Nanobody mutations against a deoxycytidylate deaminase

The target, deoxycytidylate deaminase from Methylobacterium: MTYSQKWDLRFLEMADMVAGWSKDPSSKVGAVLVRPDRTLASVGFNGFPRGLNDAAELYADRDYKIATVRHAEENAIGFAKDQSLEGHTLYVSGLPPCCSCASEIIQSGIARVVARHNMVPVRWVRNMSWAIDNMLAKGIVVDTYDGHTGTWHEITRPADLWLEAVEGSDPAAQACACAA

The starting nanobody, numbered sequentially along its chain: QVQLQESGGGTVQPGGSLKLSCSAAPERSFRVLYWGWFRQAPGQEREFVAGISWFSGNTYYADSVKGRFTISRDNAMNAVYLQMNSVKAEDTAVYYCAAFVEIPDDGEPGVFVYWGQGTQVTVSS

This is the structural model for those sequences.
Amino acid sequence: MTYSQKWDLRFLEMADMVAGWSKDPSSKVGAVLVRPDRTLASVGFNGFPRGLNDAAELYADRDYKIATVRHAEENAIGFAKDQSLEGHTLYVSGLPPCCSCASEIIQSGIARVVARHNMVPVRWVRNMSWAIDNMLAKGIVVDTYDGHTGTWHEITRPADLWLEAVEGSDPAAQACACAA
Amino acid sequence: QVQLQESGGGTVQPGGSLKLSCSAAPERSFRVLYWGWFRQAPGQEREFVAGISWFSGNTYYADSVKGRFTISRDNAMNAVYLQMNSVKAEDTAVYYCAAFVEIPDDGEPGVFVYWGQGTQVTVSS
Repeated sequence: MTYSQKWDLRFLEMADMVAGWSKDPSSKVGAVLVRPDRTLASVGFNGFPRGLNDAAELYADRDYKIATVRHAEENAIGFAKDQSLEGHTLYVSGLPPCCSCASEIIQSGIARVVARHNMVPVRWVRNMSWAIDNMLAKGIVVDTYDGHTGTWHEITRPADLWLEAVEGSDPAAQACACAA
Repeated sequence: QVQLQESGGGTVQPGGSLKLSCSAAPERSFRVLYWGWFRQAPGQEREFVAGISWFSGNTYYADSVKGRFTISRDNAMNAVYLQMNSVKAEDTAVYYCAAFVEIPDDGEPGVFVYWGQGTQVTVSS
């Protein structure tokens, strides 16, 4: 662990609290943006842009929701009033960012992402591999916390997130798998 | 299924060089996300050595080999290479190539890791 574990947990738990403010019934994500001196720069949760109709039936319309919702990361970055986000840390209550959010993180100058260590759904493996690859290429530190084991992981390559979620052959087991 | 063929293993003196190769002979359409080299010495767990992302070409190295080993790829030949320079006794192991692939499907695309059979590298005087 190369950072303050105590403060990382506090901000990650704050991101969990912020996630609870989301009106999305199926996906609640929170994000907390923190300055290098550990002061709070902004928070964000996934939802429709401020001021738009946020009635439950609009969230139930999958096509409208997907087209209109902003991610927690996007909102946290967009609400920040700082002149520069260089050196900031972004805490996310769920899995590491998707590739689109990763691009915004890179362009903002954010130095570090802290997220949860969990199995990546197969349909997202490619997108998240690109996200991790791009952030690491720009020197962004990615750390994840496994709440089940109480352990921290520094992500140093795309495979660190999803190796255990994939199927395939192992020379020792002499197994091979193919998708139908 | 994806079959990986490794080559280039053998005996090399400390301080010497060796180049490992691995190629895929695909029987069907697939998309490689990541190539990797791993190694395993007797009584040890398999460890990561080097990796390269398919689309970006970004490279990754274990601290123990950084500056001495170079991973590269040839997308047209569906192959990955590991150039091992300034080898040490600690580099003695069976080296495995791995391909992390996505097999596209209209329904449920699969993500798989395929391993080669391994090639022995021995560093001895």

All structures and binding effects described here were predicted, and none was measured.

Step 1. With Tyr34→Val and Phe55→Trp, the binder was expected to bind far less tightly. Tyr34 in CDR1 had rested on target Pro158, and Phe55 in CDR2 on target Trp130. The variant had no reliable pose, so we could not tell whether shrinking one side chain or enlarging the other mattered more.

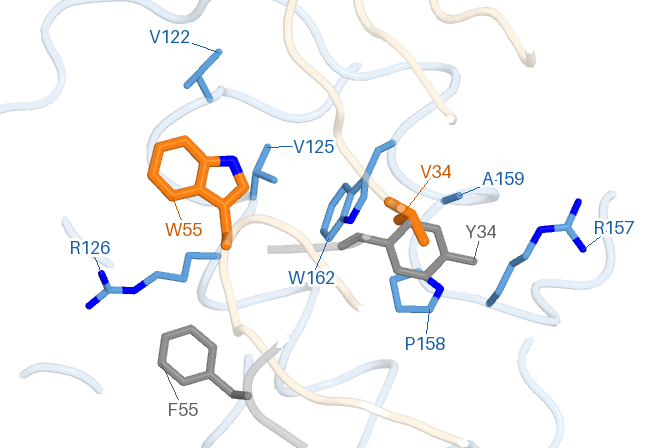
Tyr34→Val and Phe55→Trp near target Arg126, Pro158 and Trp162, with old side chains gray, new ones orange and target residues blue. Dashes in these pictures mark polar contacts in a single prediction; the discussion ignores those that don't recur across predictions.

Step 2. For the Asn58→Arg, Asp105→Arg and Val113→Thr variant, predicted affinity fell relative to the current lead, still the starting design. Asn58 in CDR2 had hydrogen-bonded to target Asp133; the longer arginine reached target Leu136 and Ala137 instead, bonding to the Leu136 backbone. The binder shifted, and its Tyr60 left Leu136. In CDR3, the more polar Thr113 lost valine's contact with target Val166, while neither residue at 105 engaged the target.

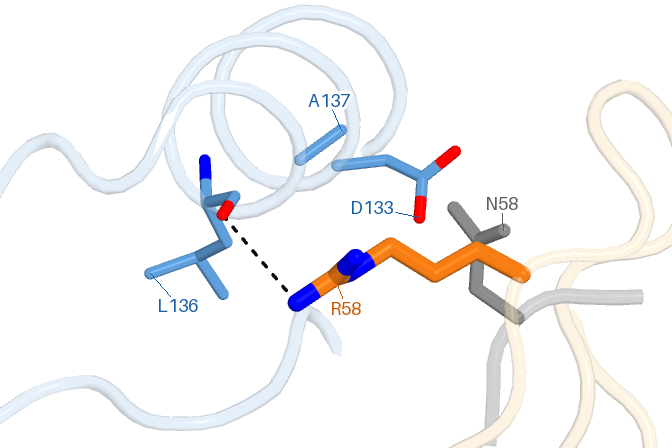
Asn58→Arg with target Asp133, Leu136 and Ala137.

Step 3. The modelled interaction of the Leu33→Ile, Asn58→His, Phe112→Tyr and Val113→Ser variant lost much of its strength. The binder's Leu33 had lain against target Arg126, Asn58 had bonded to Asp133, and Val113 had packed on Val166, which Phe112 only grazed. No dependable pose emerged to separate these effects.

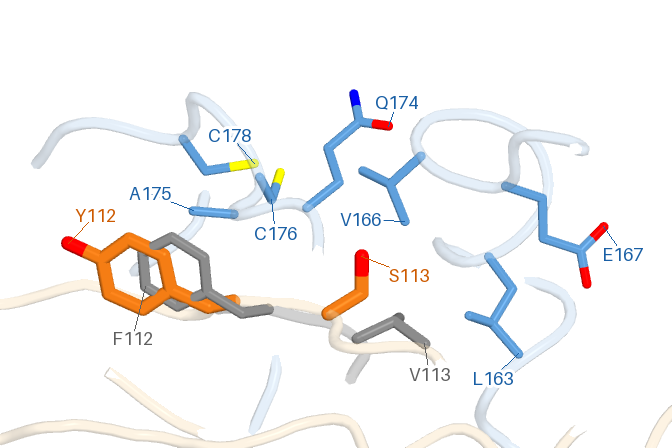
Val113→Ser and Phe112→Tyr near target Leu163, Val166 and Glu167.

Step 4. As for Arg28→Ile, Arg31→Leu and Tyr114→Asp, that binder was predicted to hold the target far more loosely, and could not be placed with confidence. Binder Arg28 and Tyr114 had made no lasting contact, and removing Arg31 should have eased repulsion from target Arg126. The old contacts did not explain this result.

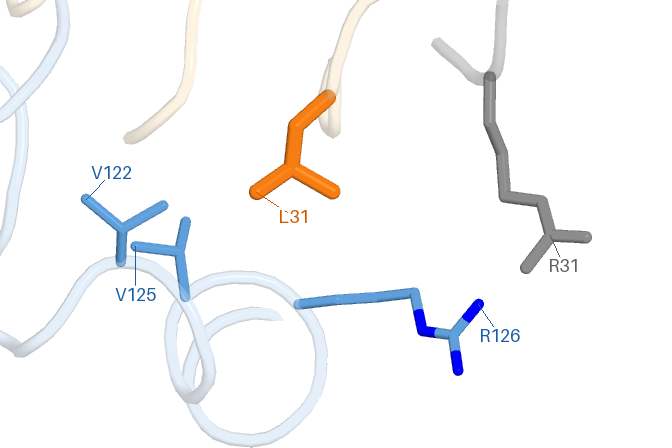
Arg31→Leu, laid onto the earlier design's pose, with target Val122, Val125 and Arg126.

Step 5. On this prediction, Asp106→Asn and Gly110→Ala made binding stronger, and the pair became the current lead. Neither new CDR3 residue touched the target steadily, though Gly110 had brushed target Val122. The gains lay elsewhere: binder Leu33 and Val111 met target Trp162, and binder Pro109 met target Arg123. Perhaps removing a charge and a flexible glycine settled the loop.

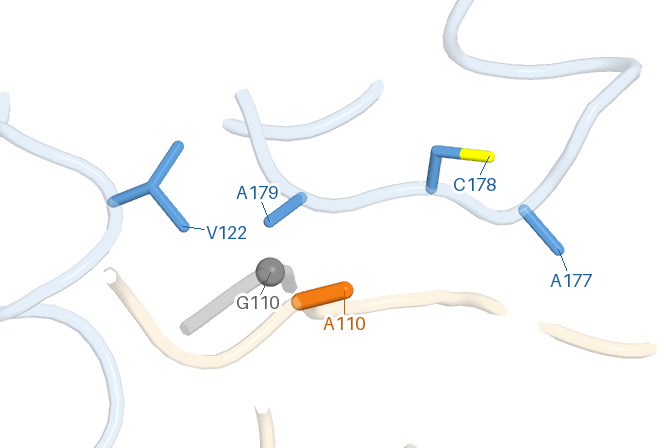
Gly110→Ala near target Val122 and Ala177.

Step 6. With Tyr34→Phe, Phe100→Trp and Phe112→Tyr, the binder was expected to bind less tightly than the current lead. Phe34 spread across target Arg157, Pro158 and Ala159. In CDR3, Tyr112 settled on target Val166, and Trp100 kept target Ala159 and Trp162 but lost Leu163. The shifted pose gained backbone hydrogen bonds to Val166, yet broke binder Asn58's bond to the target Asp133 backbone and parted binder Pro109 from Arg123. The losses apparently outweighed the gains.

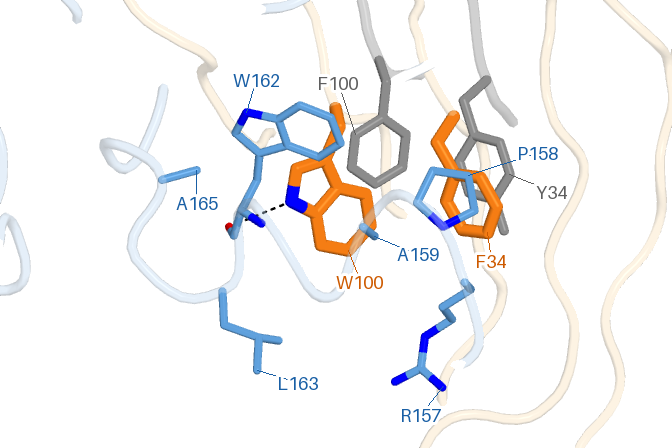
Tyr34→Phe and Phe100→Trp with target Pro158, Ala159, Trp162 and Leu163.

Step 7. For Tyr34→Phe, Phe100→Trp and Asp105→Arg, computed affinity fell. Phe34 added target Ala159 and Trp162 to its Pro158 contact, Trp100 kept its predecessor's partners, and Arg105 found none. However, the binder moved, giving up the same Asn58 and Pro109 contacts, along with that between its Val111 and target Val122. Good local packing seemed to come at a cost elsewhere.

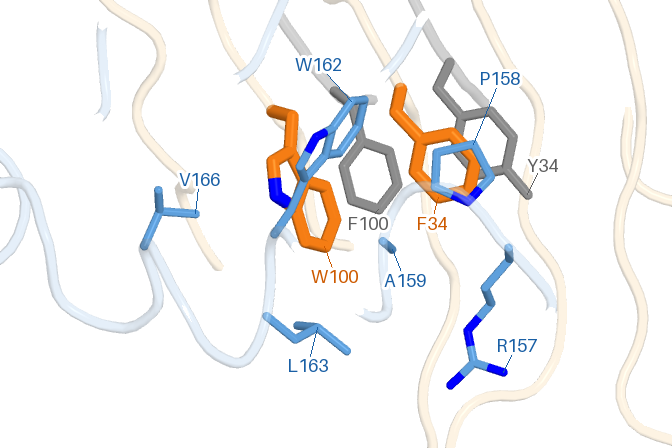
Tyr34→Phe and Phe100→Trp near target Pro158, Trp162 and Val166.

Step 8. The Asn58→Gln and Asp105→Arg variant lost predicted strength against the current lead. Asn58 had bonded to both the side chain and backbone of target Asp133; glutamine, one carbon longer, only leaned on target Ala137. Arg105 stayed unengaged. As the pose shifted, binder Leu33, Phe100 and Pro109 let go of target Trp162, Leu163 and Arg123, respectively.

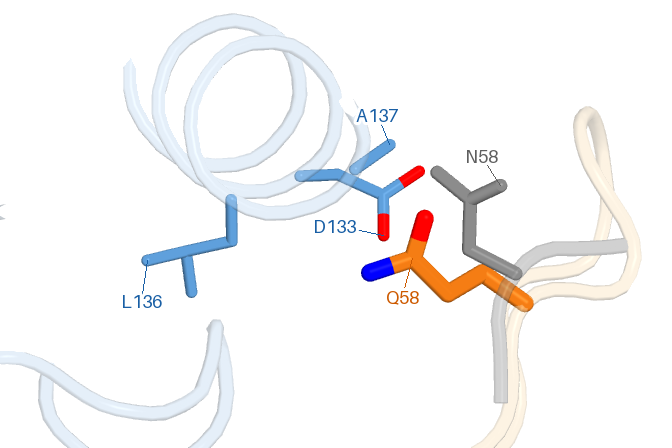
Asn58→Gln with target Asp133, Leu136 and Ala137.

Step 9. As for Arg31→Ser, Ser56→Leu, Phe100→Trp and Phe112→Tyr, that binder was predicted to grip more tightly, and it became the current lead. Small, neutral Ser31 hydrogen-bonded to target Arg126, where arginine had made no steady contact. Leu56 packed against target Asp133 in place of serine's hydrogen bond. Trp100 lay on target Ala159 and Trp162, and Tyr112 on Val166. In the new pose, binder Val113 bonded backbone to backbone with Val166, although binder Asn58 lost its bond to the Asp133 side chain. Trp100 and Tyr112 had also appeared in step 6, so their value seemed to depend on the accompanying mutations.

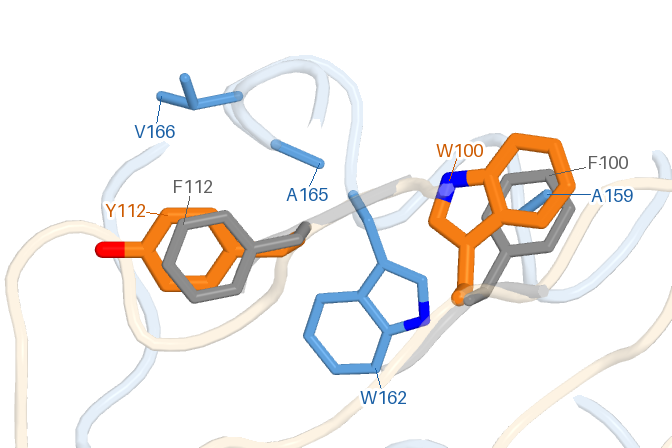
Phe100→Trp and Phe112→Tyr with target Ala159, Trp162 and Val166, the old binder laid onto the new pose.

Step 10. On this prediction, Tyr60→Asp and Glu108→Tyr made binding far weaker, leaving no trustworthy pose. Tyr60 in CDR2 had hydrogen-bonded to target Asp133 while packing on Leu136, Arg157 and Pro158; binder Glu108 had touched target Met119. An aspartate at 60 would remove the ring and bring negative charge toward Asp133, a plausible cause, though it was not tested alone.

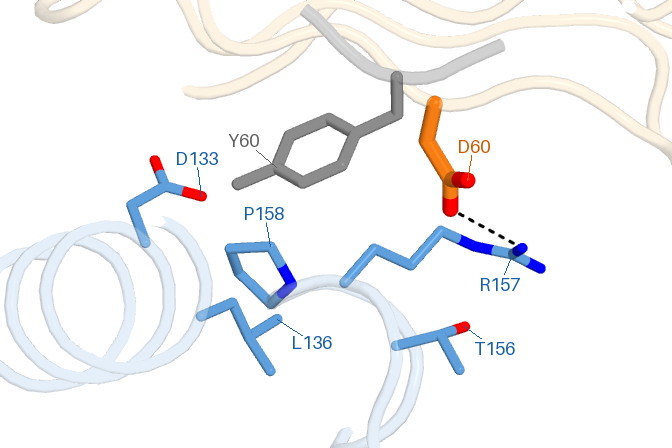
Tyr60→Asp with target Asp133, Leu136, Arg157 and Pro158.

Step 11. With Leu56→Asn, Val111→Leu and Tyr114→Thr, the binder was expected to bind much less tightly. Asn56 restored a hydrogen bond to target Asp133. But the longer Leu111 exchanged target Trp162 and Ala165 for Val122, keeping Val125, and Thr114 lost tyrosine's contact with target Gly168. The pose moved, and binder Tyr112 and Val113 lost their hold on target Val166. One recovered hydrogen bond apparently could not offset a dislodged CDR3.

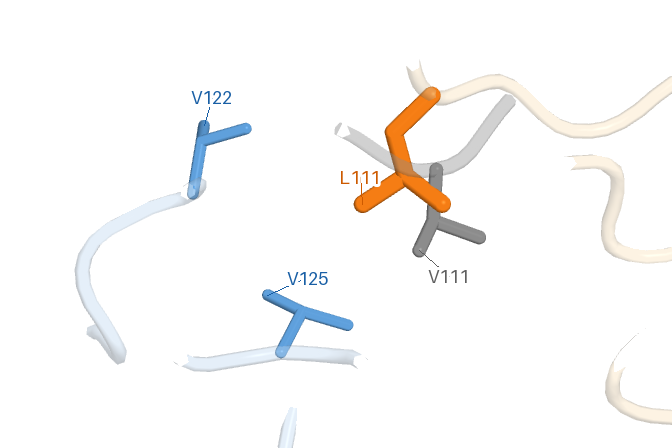
Val111→Leu with target Val122 and Val125, the old binder laid onto the new pose.

Step 12. For Asn58→Gln and Asp105→Arg, now made on the step 9 design, predicted affinity fell. Gln58 touched target Asp133 and Ala137 but lacked asparagine's bond to the Asp133 backbone. Arg105 again had no partner, so that missing bond was the visible loss, though an indirect effect of the charge reversal remained possible.

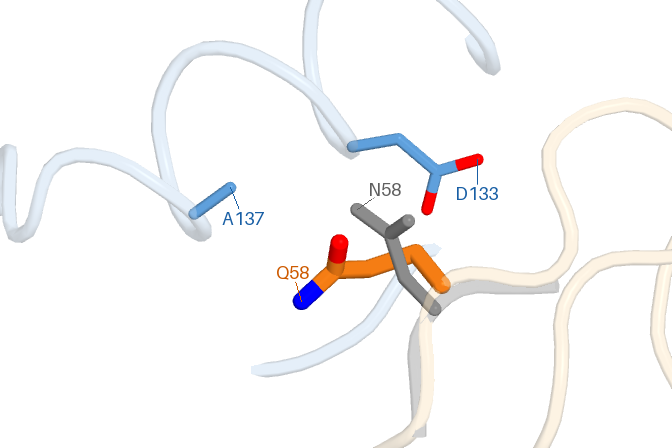
Asn58→Gln with target Asp133 and Ala137.

Step 13. The modelled interaction of the Phe55→Asn and Val113→Phe variant lost a great deal of strength, and its pose was uncertain. Asparagine removed the ring that had met target Trp130. Binder Val113 had packed on target Glu167 and made backbone hydrogen bonds with Val166 and Gly168, a close pairing that a bulky ring might have disturbed.

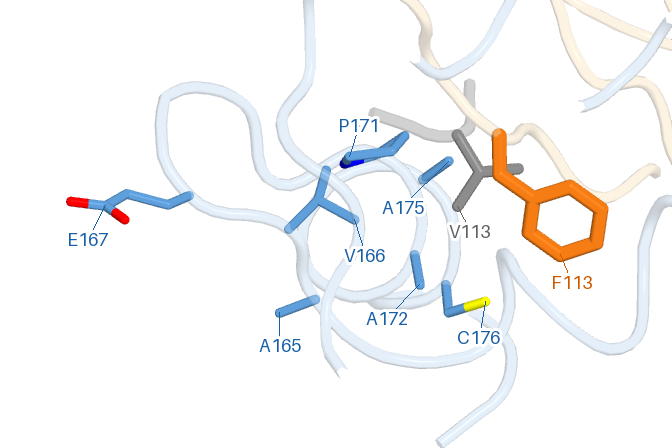
Val113→Phe near target Ala165, Val166 and Glu167.

Step 14. As for Leu33→Tyr, Leu56→Tyr and Ala110→Trp, that binder was predicted to attach far more loosely, with no credible pose. Binder Leu33 had nestled among target Val125, Arg126 and Trp162, Leu56 had lain on Asp133, and Ala110 had by now reached Val122. Large rings at these occupied sites may have crowded the interface.

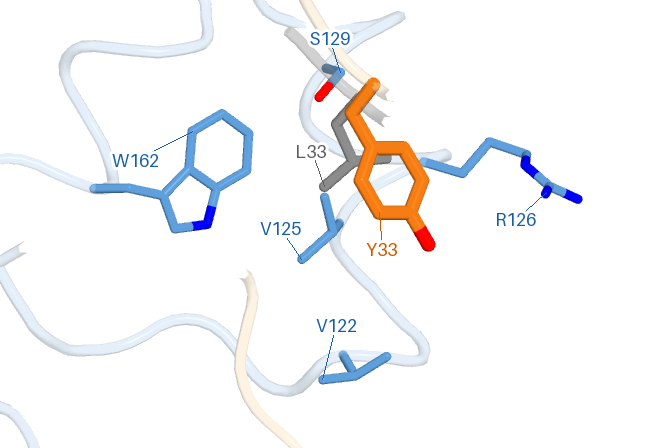
Leu33→Tyr with target Val125, Arg126 and Trp162.

Step 15. On this prediction, Leu33→Phe, Tyr34→Leu and Val113→Gln made binding far weaker, and the pose was unresolved. The mutations enlarged the side chain beside target Val125 and Trp162, removed the ring lying along target Arg157 to Ala159, and replaced the valine paired with target Val166. Valine's branched shape favors an extended backbone, which may have suited that pairing.

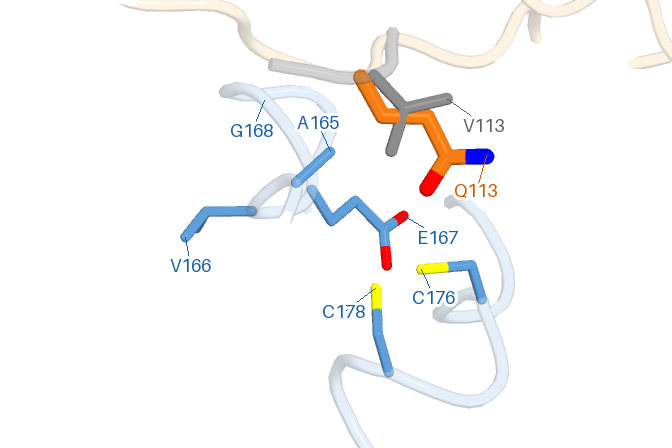
Val113→Gln, laid onto the earlier design's pose, with target Val166, Glu167 and Gly168.

Step 16. With Tyr34→Phe, Asn58→Gln and Glu102→Ile, the binder was expected to bind more tightly, and it became the current lead. Phe34 kept target Arg157, Pro158 and Ala159 and added Trp162. Gln58 packed on target Asp133 without the backbone bond. In CDR3, Ile102 traded glutamate's salt bridge to target Arg126 for nonpolar contact with Val122 and Val125. Since Phe34 and Gln58 had each appeared in weaker variants, that trade was a plausible source of the gain, but it was never isolated.

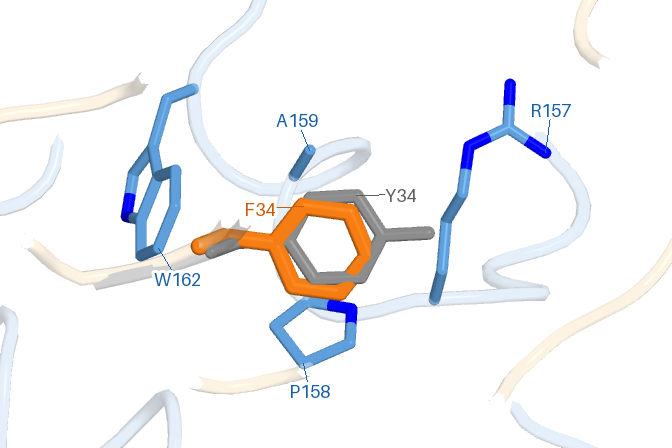
Tyr34→Phe with target Arg157, Pro158, Ala159 and Trp162.

This design, carrying the mutations of steps 5, 9 and 16, was the best overall. It had a confidently modelled interface and was predicted to bind far more tightly than the starting nanobody.

Its sequence: QVQLQESGGGTVQPGGSLKLSCSAAPERSFSVLFWGWFRQAPGQEREFVAGISWFLGQTYYADSVKGRFTISRDNAMNAVYLQMNSVKAEDTAVYYCAAWVIIPDNGEPAVYVYWGQGTQVTVSS

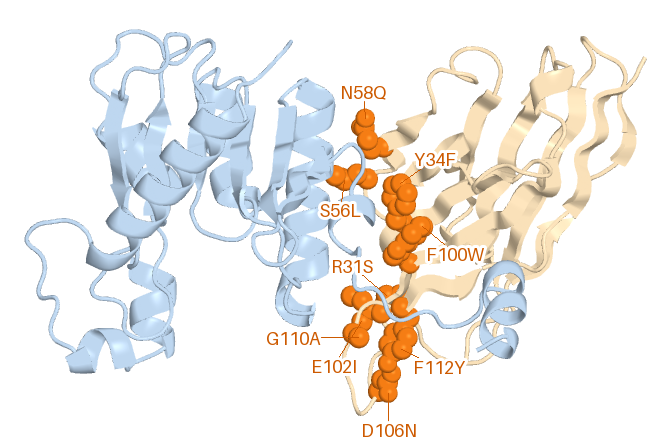
The final complex, with the target pale blue, the binder pale orange and side chains that differ from the start as orange spheres.

So what did this target want? Because mutations always came in groups, the lessons were inferences. The predictions favored aliphatic side chains at binder Leu33, Ile102 and Val111 around target Val125, and aromatic rings at binder 34 and 100 against target Ala159 and Trp162. In CDR2, they favored keeping Phe55 on target Trp130, with Ser53 and Tyr60 hydrogen-bonding to target Asp133, while positions 56 and 58 could make do with packing. They also favored backbone pairing from binder Val111, Val113 and Trp115 to target Val166, Gly168 and Ser169, flanked by tyrosines at binder 112 and 114 and a salt bridge from framework Arg46 to target Asp170.

The predictions disfavored every variant that replaced binder Leu33, Phe55, Tyr60, Val113 or Tyr114, removed the ring at 34, or put arginine at 105. Overall, they favored close-fitting nonpolar contacts that left the CDR3 backbone paired with the target.